Reshaping a minibinder against DsbE

DsbE is a thiol:disulfide interchange protein from Gammaproteobacteria. The site considered here combines mostly hydrophobic side chains on its strands with neighbouring helices and loops.

The target sequence, which may be one domain of the protein: MQGDKTLTQADLQGKPALVNVWATWCISCRVEHPVLNKLAEKGVVIYGINYKDDNASALKWLAEFHNPYQLDIRDEDGNLGLNLGVYGAPETFFIDAKGVIRDKFVGVIDETVWREQLAAKYQALVDEAKP

The starting 70-residue minibinder: SEEDYKEGAGFFEKLLEEVDDEENAMLLAEQLAAMYVVNGDKKSAEKQRKKAKSKRLRKAFEKALKVLNQ

Here is the predicted structure of the unmutated complex.
């Protein structure tokens, strides 16, 4: 790395991430939550959008069922979700290290869906981010 | 696409506005800074530099602007 005039993109590397839209009123979200916890334990960065939901209910859910999210954002009025093209839960966005939304998965991420459909997709984003 | 970048950046910008913890804020700022550099988004990097709540956050965006101005 040369002096202060030669900063490169490598000095400002991002990481791939998942953005998971969830709510306590979403029955299907309860099914995927344990899988999300396992992914987070393995180092997958997951951000939550708590979509059109009650804050007290969301806090109780995360306390009771464990919190897989690096950060979880309150989207009580649904405006953030709308800006991302979200129409319901669960939906999961795959974001690459450059911050670009590369894919959107609509539906429940159980272990079979992750293993068979999504893990390779996520790994490809990880591989793209390697120096 | 340009739309996919703007949507992704918007999401991380919203998260940064809402976090209270400085370490989490730094993770988000570093992610955003990288996104701005890769996408040539000088305007957004300057906006975030001006809004930064701490010296560490401000330095992350100043670093991005340094690269963007090269």
């Amino acid at each position: 790395m040369q002096g202060d005039k030669t900063l490169t993109q490598a000095d400002l590397q991002g990481k791939p991430a998942l953005v998971n839209v969830w709510a306590t009123w979403c029955i299907s979200c309860r099914v995927e939550h344990p899988v999300l916890n396992k992914l987070a334990e393995k180092g997958v960065v997951i951000y939550g959008i708590n979509y059109k939901d009650d804050n007290a209910s969301a806090l109780k859910w995360l306390a009771e069922f464990h919190n897989p999210y690096q950060l979880d954002i309150r989207d009580e009025d649904g405006n953030l979700g709308l800006n991302l093209g979200v129409y319901g839960a669960p939906e999961t966005f795959f974001i690459d290290a450059k911050g670009v939304i590369r894919d959107k998965f609509v539906g429940v991420i159980d272990e079979t869906v992750w293993r068979e459909q999504l893990a390779a997709k996520y790994q490809a984003l990880v591989d793209e981010a390697k120096p | 696409s340009e739309e996919d970048y703007k949507e992704g950046a918007g999401f991380f910008e919203k998260l940064l506005e809402e976090v209270d913890d400085e370490e989490n804020a730094m993770l988000l700022a570093e992610q955003l800074a990288a996104m701005y550099v890769v996408n040539g988004d000088k305007k957004s990097a300057e906006k975030q530099r001006k809004k930064a709540k701490s010296k560490r956050l401000r330095k992350a965006f100043e670093k991005a602007l340094k690269v963007l101005n090269q």

Every structure and binding outcome below was computed, and none was measured in an experiment.

At the start, the binder's first helix laid Phe11, Phe12 and Leu15 against the target's strands, while its second helix reached the loops around target Leu12 and Lys98. Each round altered the current lead, initially this design, and changes were kept only if predicted binding improved.

Round 1 made F12D in the first helix, and predicted binding was reduced. Binder Phe12 had rested against target Tyr47 and Ile95, whereas the aspartate variant could not be placed reliably. Burying a charge on that hydrophobic surface was probably costly.

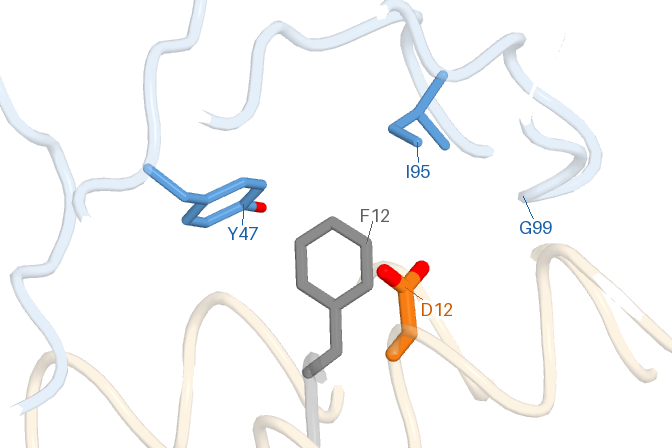
F12D beside target Tyr47, Ile95 and Gly99, with the old side chain in gray, the new one in orange and target residues in blue. Each close-up shows one of several predicted models, with close polar atoms joined by dashes; the text counts only contacts that most of the models share.

Round 2 tried F12I at the same position and left predicted binding about unchanged. Isoleucine may preserve enough hydrophobic bulk for target Tyr47 and Ile95, although its placement was too uncertain to confirm this. The current lead kept Phe12.

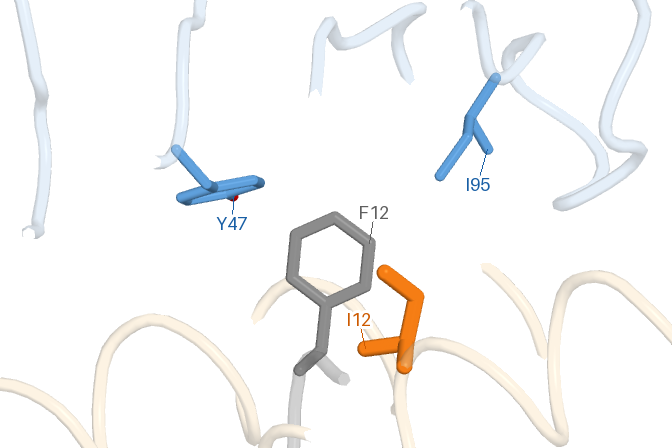
F12I with target Tyr47 and Ile95.

Round 3 paired L15N in the first helix with V37I in the second, and the predicted effect was negative. Binder Leu15 had touched target Ile73, and binder Val37 target Leu12. No dependable arrangement emerged for the variant. Polar asparagine may suit its hydrophobic neighbour poorly, but either change could have been responsible.

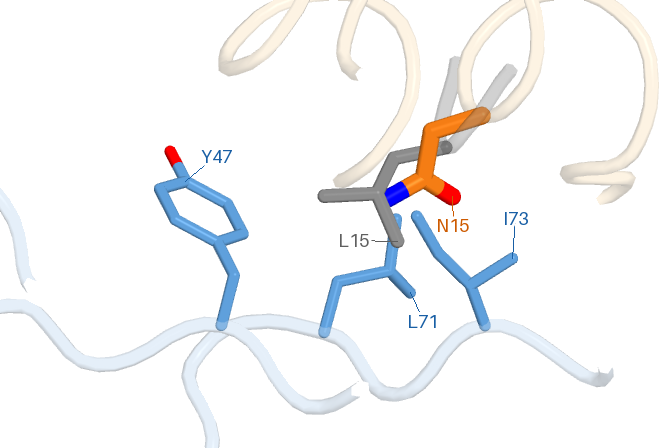
L15N with target Tyr47, Leu71 and Ile73.

In round 4, V19S, in the loop after the first helix, was predicted to be harmless. Serine gave up valine's contact with target Leu71, while contacts appeared elsewhere, including a hydrogen bond from binder Asn39 to the backbone of target Lys98. These may have offset the loss.

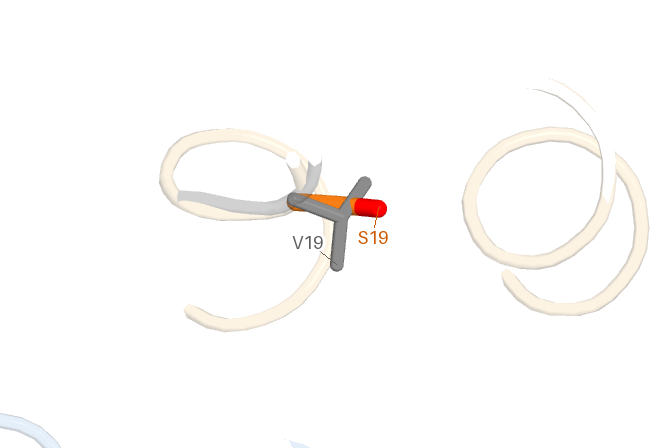
V19S, with the old binder laid onto the new pose and no target residue near enough to draw.

Round 5 put K66N in the fourth helix, with little effect on predicted binding. The lysine had only grazed target Leu7, and asparagine found no lasting partner, so there was apparently little to lose.

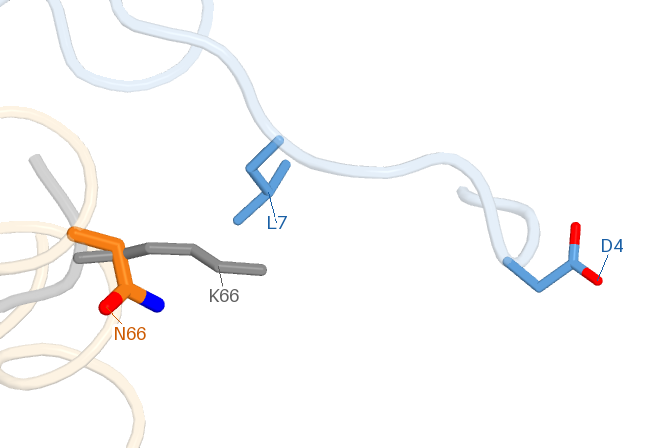
K66N with target Asp4 and Leu7.

Round 6 tested K66R, and the predicted effect was neutral. Arginine retained the positive charge but made no consistent contact with the target. Together, the two substitutions suggested that charge at binder position 66 mattered little.

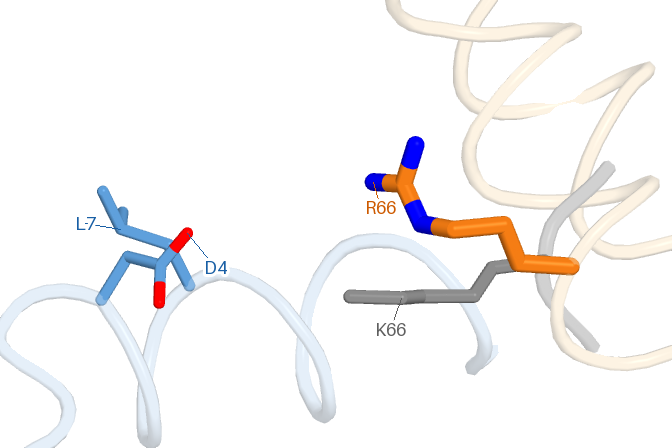
K66R with target Asp4 and Leu7.

Round 7 combined Q31I and V38Q in the second helix, and predicted binding was weaker. Binder Gln31 had hydrogen-bonded to the backbone of target Lys15, and binder Val38 had leaned on target Lys98. Isoleucine's side chain cannot form that bond, a plausible cost, though the variant had no reliable placement and the changes were not separated.

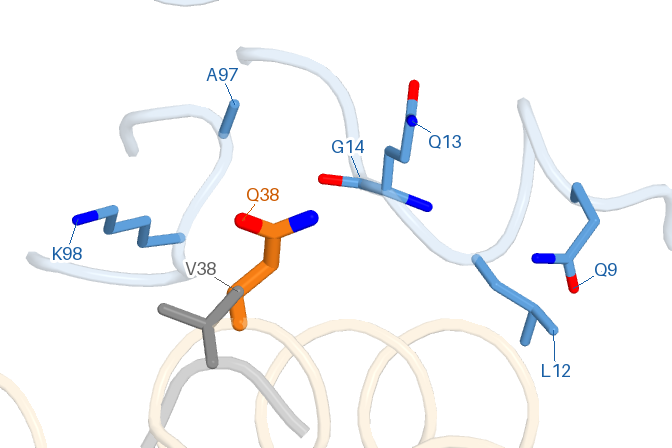
V38Q with target Leu12, Gln13, Ala97 and Lys98.

Round 8's change, F11Q in the first helix, was predicted to be harmful. Binder Phe11 had nestled among target Val19, Ile49, Leu80 and Leu84. With glutamine, no clear binding arrangement emerged, probably because a flexible polar side chain is a poor substitute for a ring in this hydrophobic hollow.

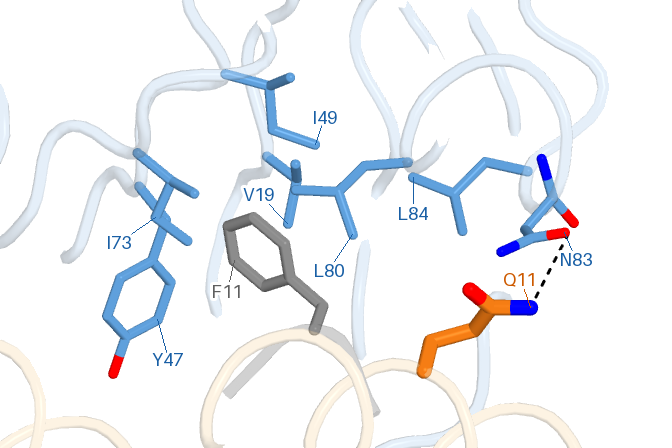
F11Q among target Val19, Ile49, Leu80 and Leu84.

Round 9 made E7Y in the opening loop and Q70M at the binder's far end, and predicted binding was reduced. Binder Glu7 had brushed target Leu84 and Ile101, and binder Gln70 target Leu7. Such faint contacts did not explain the loss, and the variant's position was uncertain.

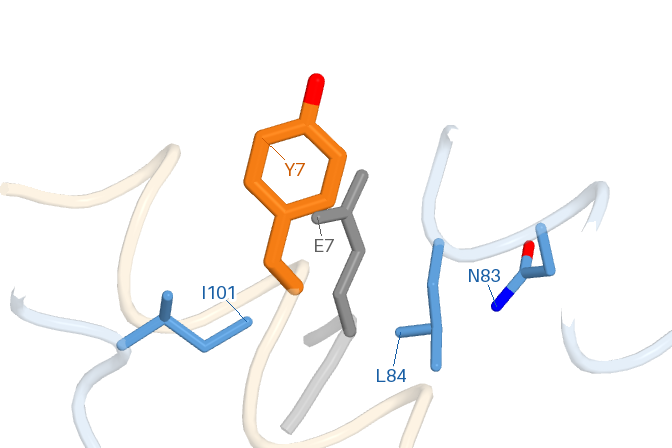
E7Y with target Asn83, Leu84 and Ile101.

Round 10 brought Y5A in the opening loop and L27I in the second helix, and predicted binding improved. Neither tyrosine nor alanine at binder position 5 engaged the target steadily. Binder Leu27 had skimmed target Gln70, and isoleucine added light contact with target Tyr47 and Leu71. Meanwhile, binder Phe11 traded target Ile49 for Ile101, and binder Leu15 and Glu18 reached target Leu80. The binder may have settled more comfortably, though neither change could take sole credit. This became the current lead.

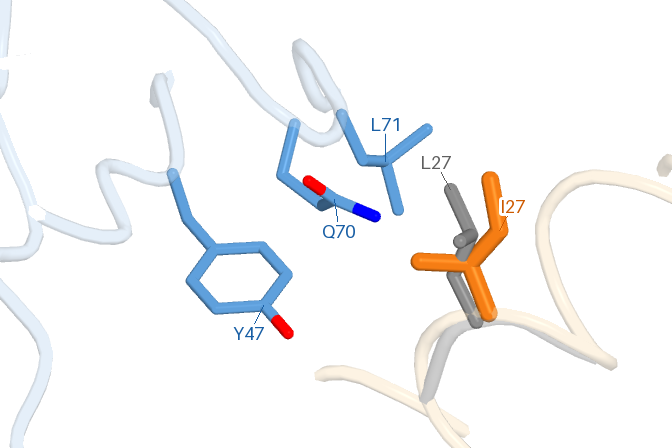
L27I with target Tyr47, Gln70 and Leu71, the old binder laid onto the new pose.

Round 11 joined A9Q in the opening loop to K14T in the first helix, and the predicted effect was negative. Binder Ala9 had grazed target Lys98 and Gly99, while glutamine reached only the latter. Binder Thr14 pressed against target Leu84, which lysine had merely brushed. These contacts offered no clear cause.

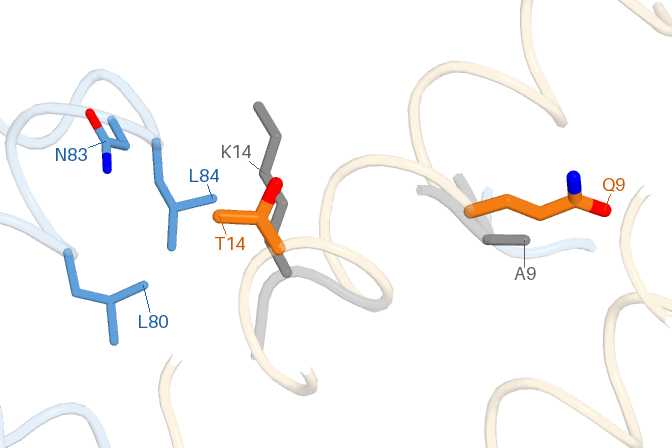
K14T and A9Q with target Leu80, Asn83 and Leu84.

In round 12, K14L left predicted binding essentially unchanged. Lysine had lightly touched target Asn83 and Leu84, and leucine only skimmed the latter. The extra hydrophobicity apparently found little use, and the current lead kept Lys14.

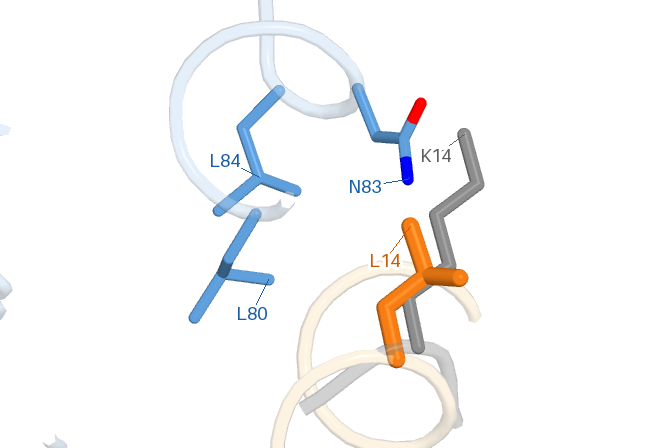
K14L with target Leu80, Asn83 and Leu84.

Round 13 tried A9P with V38Y, and predicted binding was weaker. Binder Pro9 sat more firmly on target Gly99. Binder Tyr38 kept valine's contacts with target Ala97 and Lys98 and added a hydrogen bond to the backbone of target Ala129. Proline's rigidity or tyrosine's bulk may have carried a cost that the added contacts did not reveal.

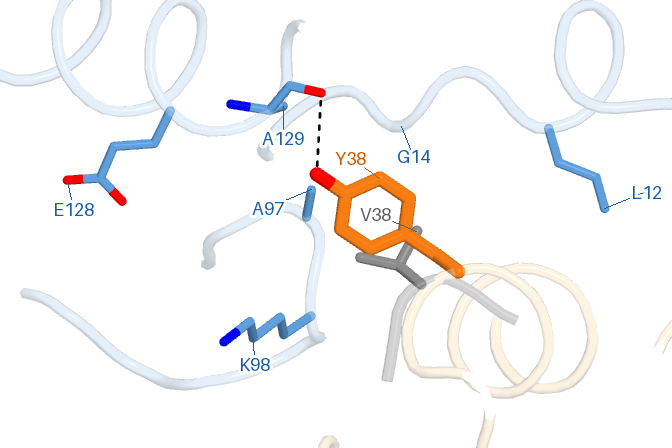
V38Y with target Ala97, Lys98 and Ala129.

Round 14 placed E18Y in the first helix, and predicted binding was stronger. Glutamate had rested on target Leu80. Tyrosine kept that contact, extended to target Asn79 and hydrogen-bonded to target Asn83. A ring tipped with a hydroxyl seems well suited to this partly hydrophobic, partly polar target helix. The change entered the current lead.

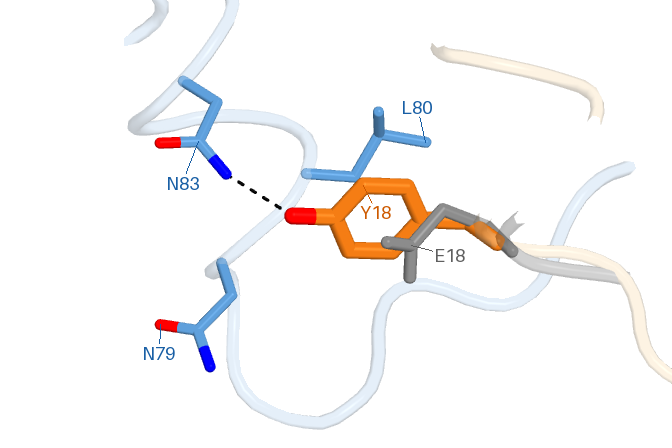
E18Y with target Asn79, Leu80 and Asn83.

In round 15, A5F and V38E together were predicted to be helpful. Where alanine had lacked a steady partner, binder Phe5 lay against target Leu84 and Ile101 and formed a backbone-to-backbone hydrogen bond with the latter. Binder Glu2 also reached target Lys104. Binder Glu38 retained valine's contacts with target Ala97 and Lys98, placing a negative charge near the lysine. An anchored loop, complementary charge or both could explain the gain, and both changes were carried forward.

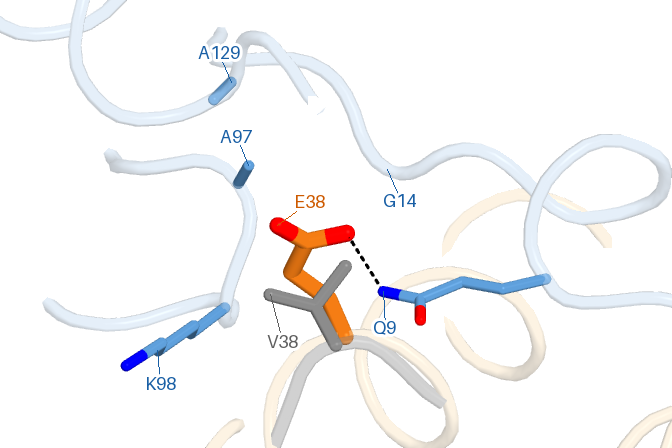
V38E with target Ala97, Lys98 and Ala129.

Round 16 coupled E7K in the opening loop with M35V in the second helix, and predicted binding was sharply reduced. Binder position 7 still only brushed target Val100, while binder Val35 kept methionine's contact with target Lys98 but lost Gly99. Binder Glu2 left target Lys104, and binder Phe5 lost its backbone hydrogen bond, suggesting that the loop had loosened.

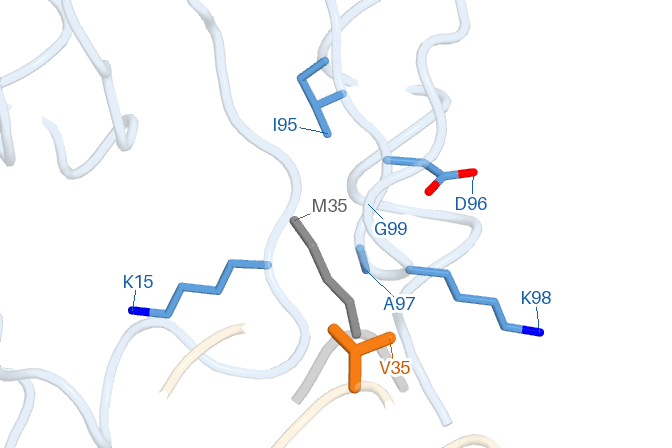
M35V with target Ile95, Lys98 and Gly99.

Round 17 made M35V alone, and the predicted effect was negative. Valine touched target Lys98 and Gly99 as methionine had, though binder Phe12 exchanged target Val19 for Gly99. A short, branched side chain may fit this helical position less well. The milder loss implied that E7K had added to the damage in round 16.

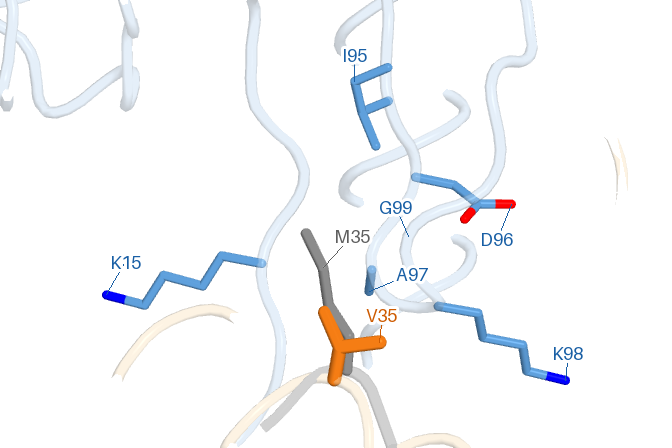
M35V with target Lys15, Ile95, Lys98 and Gly99.

Round 18 introduced K6Q in the opening loop and L16F in the first helix, and predicted binding was far weaker. Glutamine lost lysine's faint contacts with target Val100 and Ile101, while binder position 16 had no regular partner before or after. Binder Phe5 lost target Leu84 and its backbone hydrogen bond, and binder Glu2 lost target Lys104. Either change might have unsettled the loop indirectly.

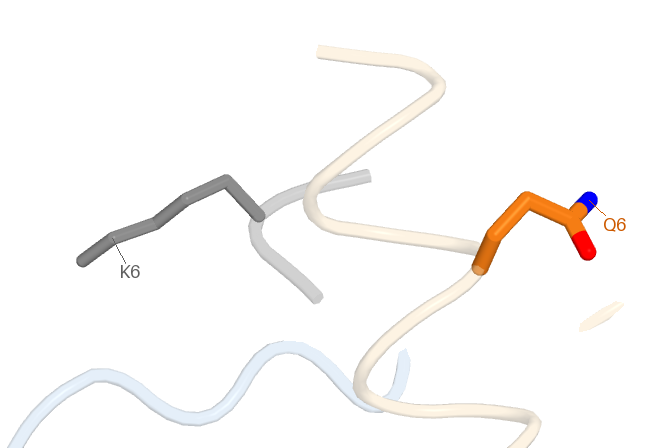
K6Q, with the old binder laid onto the new pose and no target residue near enough to draw.

Round 19 made F12V and Y18V in the first helix, a pair predicted to be very harmful. Binder Phe12 had covered target Val19, Tyr47 and Ile95, and binder Tyr18 had engaged target Asn79, Leu80 and Asn83. Neither valine held a contact, probably for lack of reach, though their shares of the loss could not be separated.

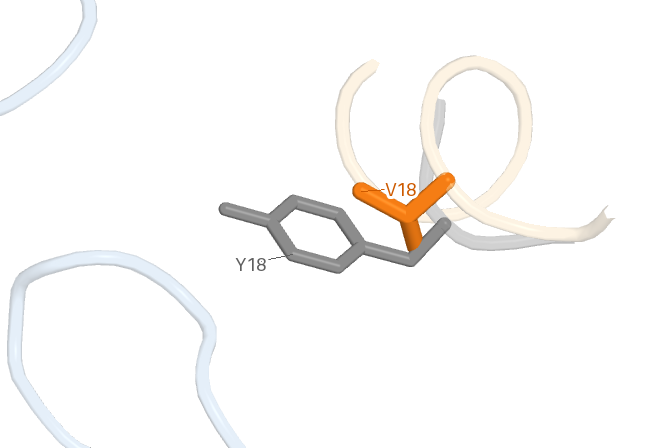
Y18V, with the old binder laid onto the new pose and no target residue near enough to draw.

The best design overall came from round 15 and differed from the start by Y5F, E18Y, L27I and V38E. Its predicted binding was far stronger than the starting design's, and its interface was modelled with confidence.

Its sequence: SEEDFKEGAGFFEKLLEYVDDEENAMILAEQLAAMYVENGDKKSAEKQRKKAKSKRLRKAFEKALKVLNQ

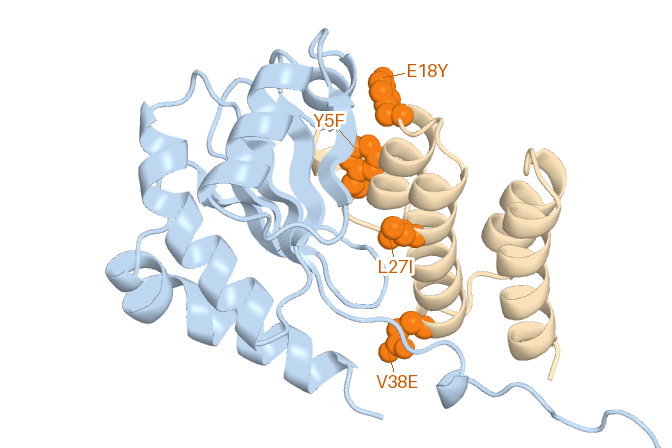
The final complex, with the target in pale blue, the binder in pale orange and side chains that differ from the start as orange spheres.

Against DsbE, the predictions favored a hydrophobic centre: binder Phe11 and Phe12 over the patch around target Val19 and Ile95, with binder Leu15 against target Ile73 and Leu80. Isoleucine appeared tolerable at binder position 12. Beside this centre, they favored binder Tyr18, which combined packing with a hydrogen bond to target Asn83, and the long binder Met35 against target Lys98 and Gly99.

With less certainty, because the evidence came from paired changes, they favored binder Phe5 on target Leu84 and Ile101, binder Ile27 near target Leu71, binder Gln31 bonding to the backbone of target Lys15, and binder Glu38 beside target Lys98. In the final model, a salt bridge from binder Glu2 to target Lys104 also secured the opening loop.

The predictions argued against polar or charged residues in the hydrophobic centre, shortening binder Met35 or the Phe12 and Tyr18 pair to valine, and changes that loosened the opening loop's hold on the target.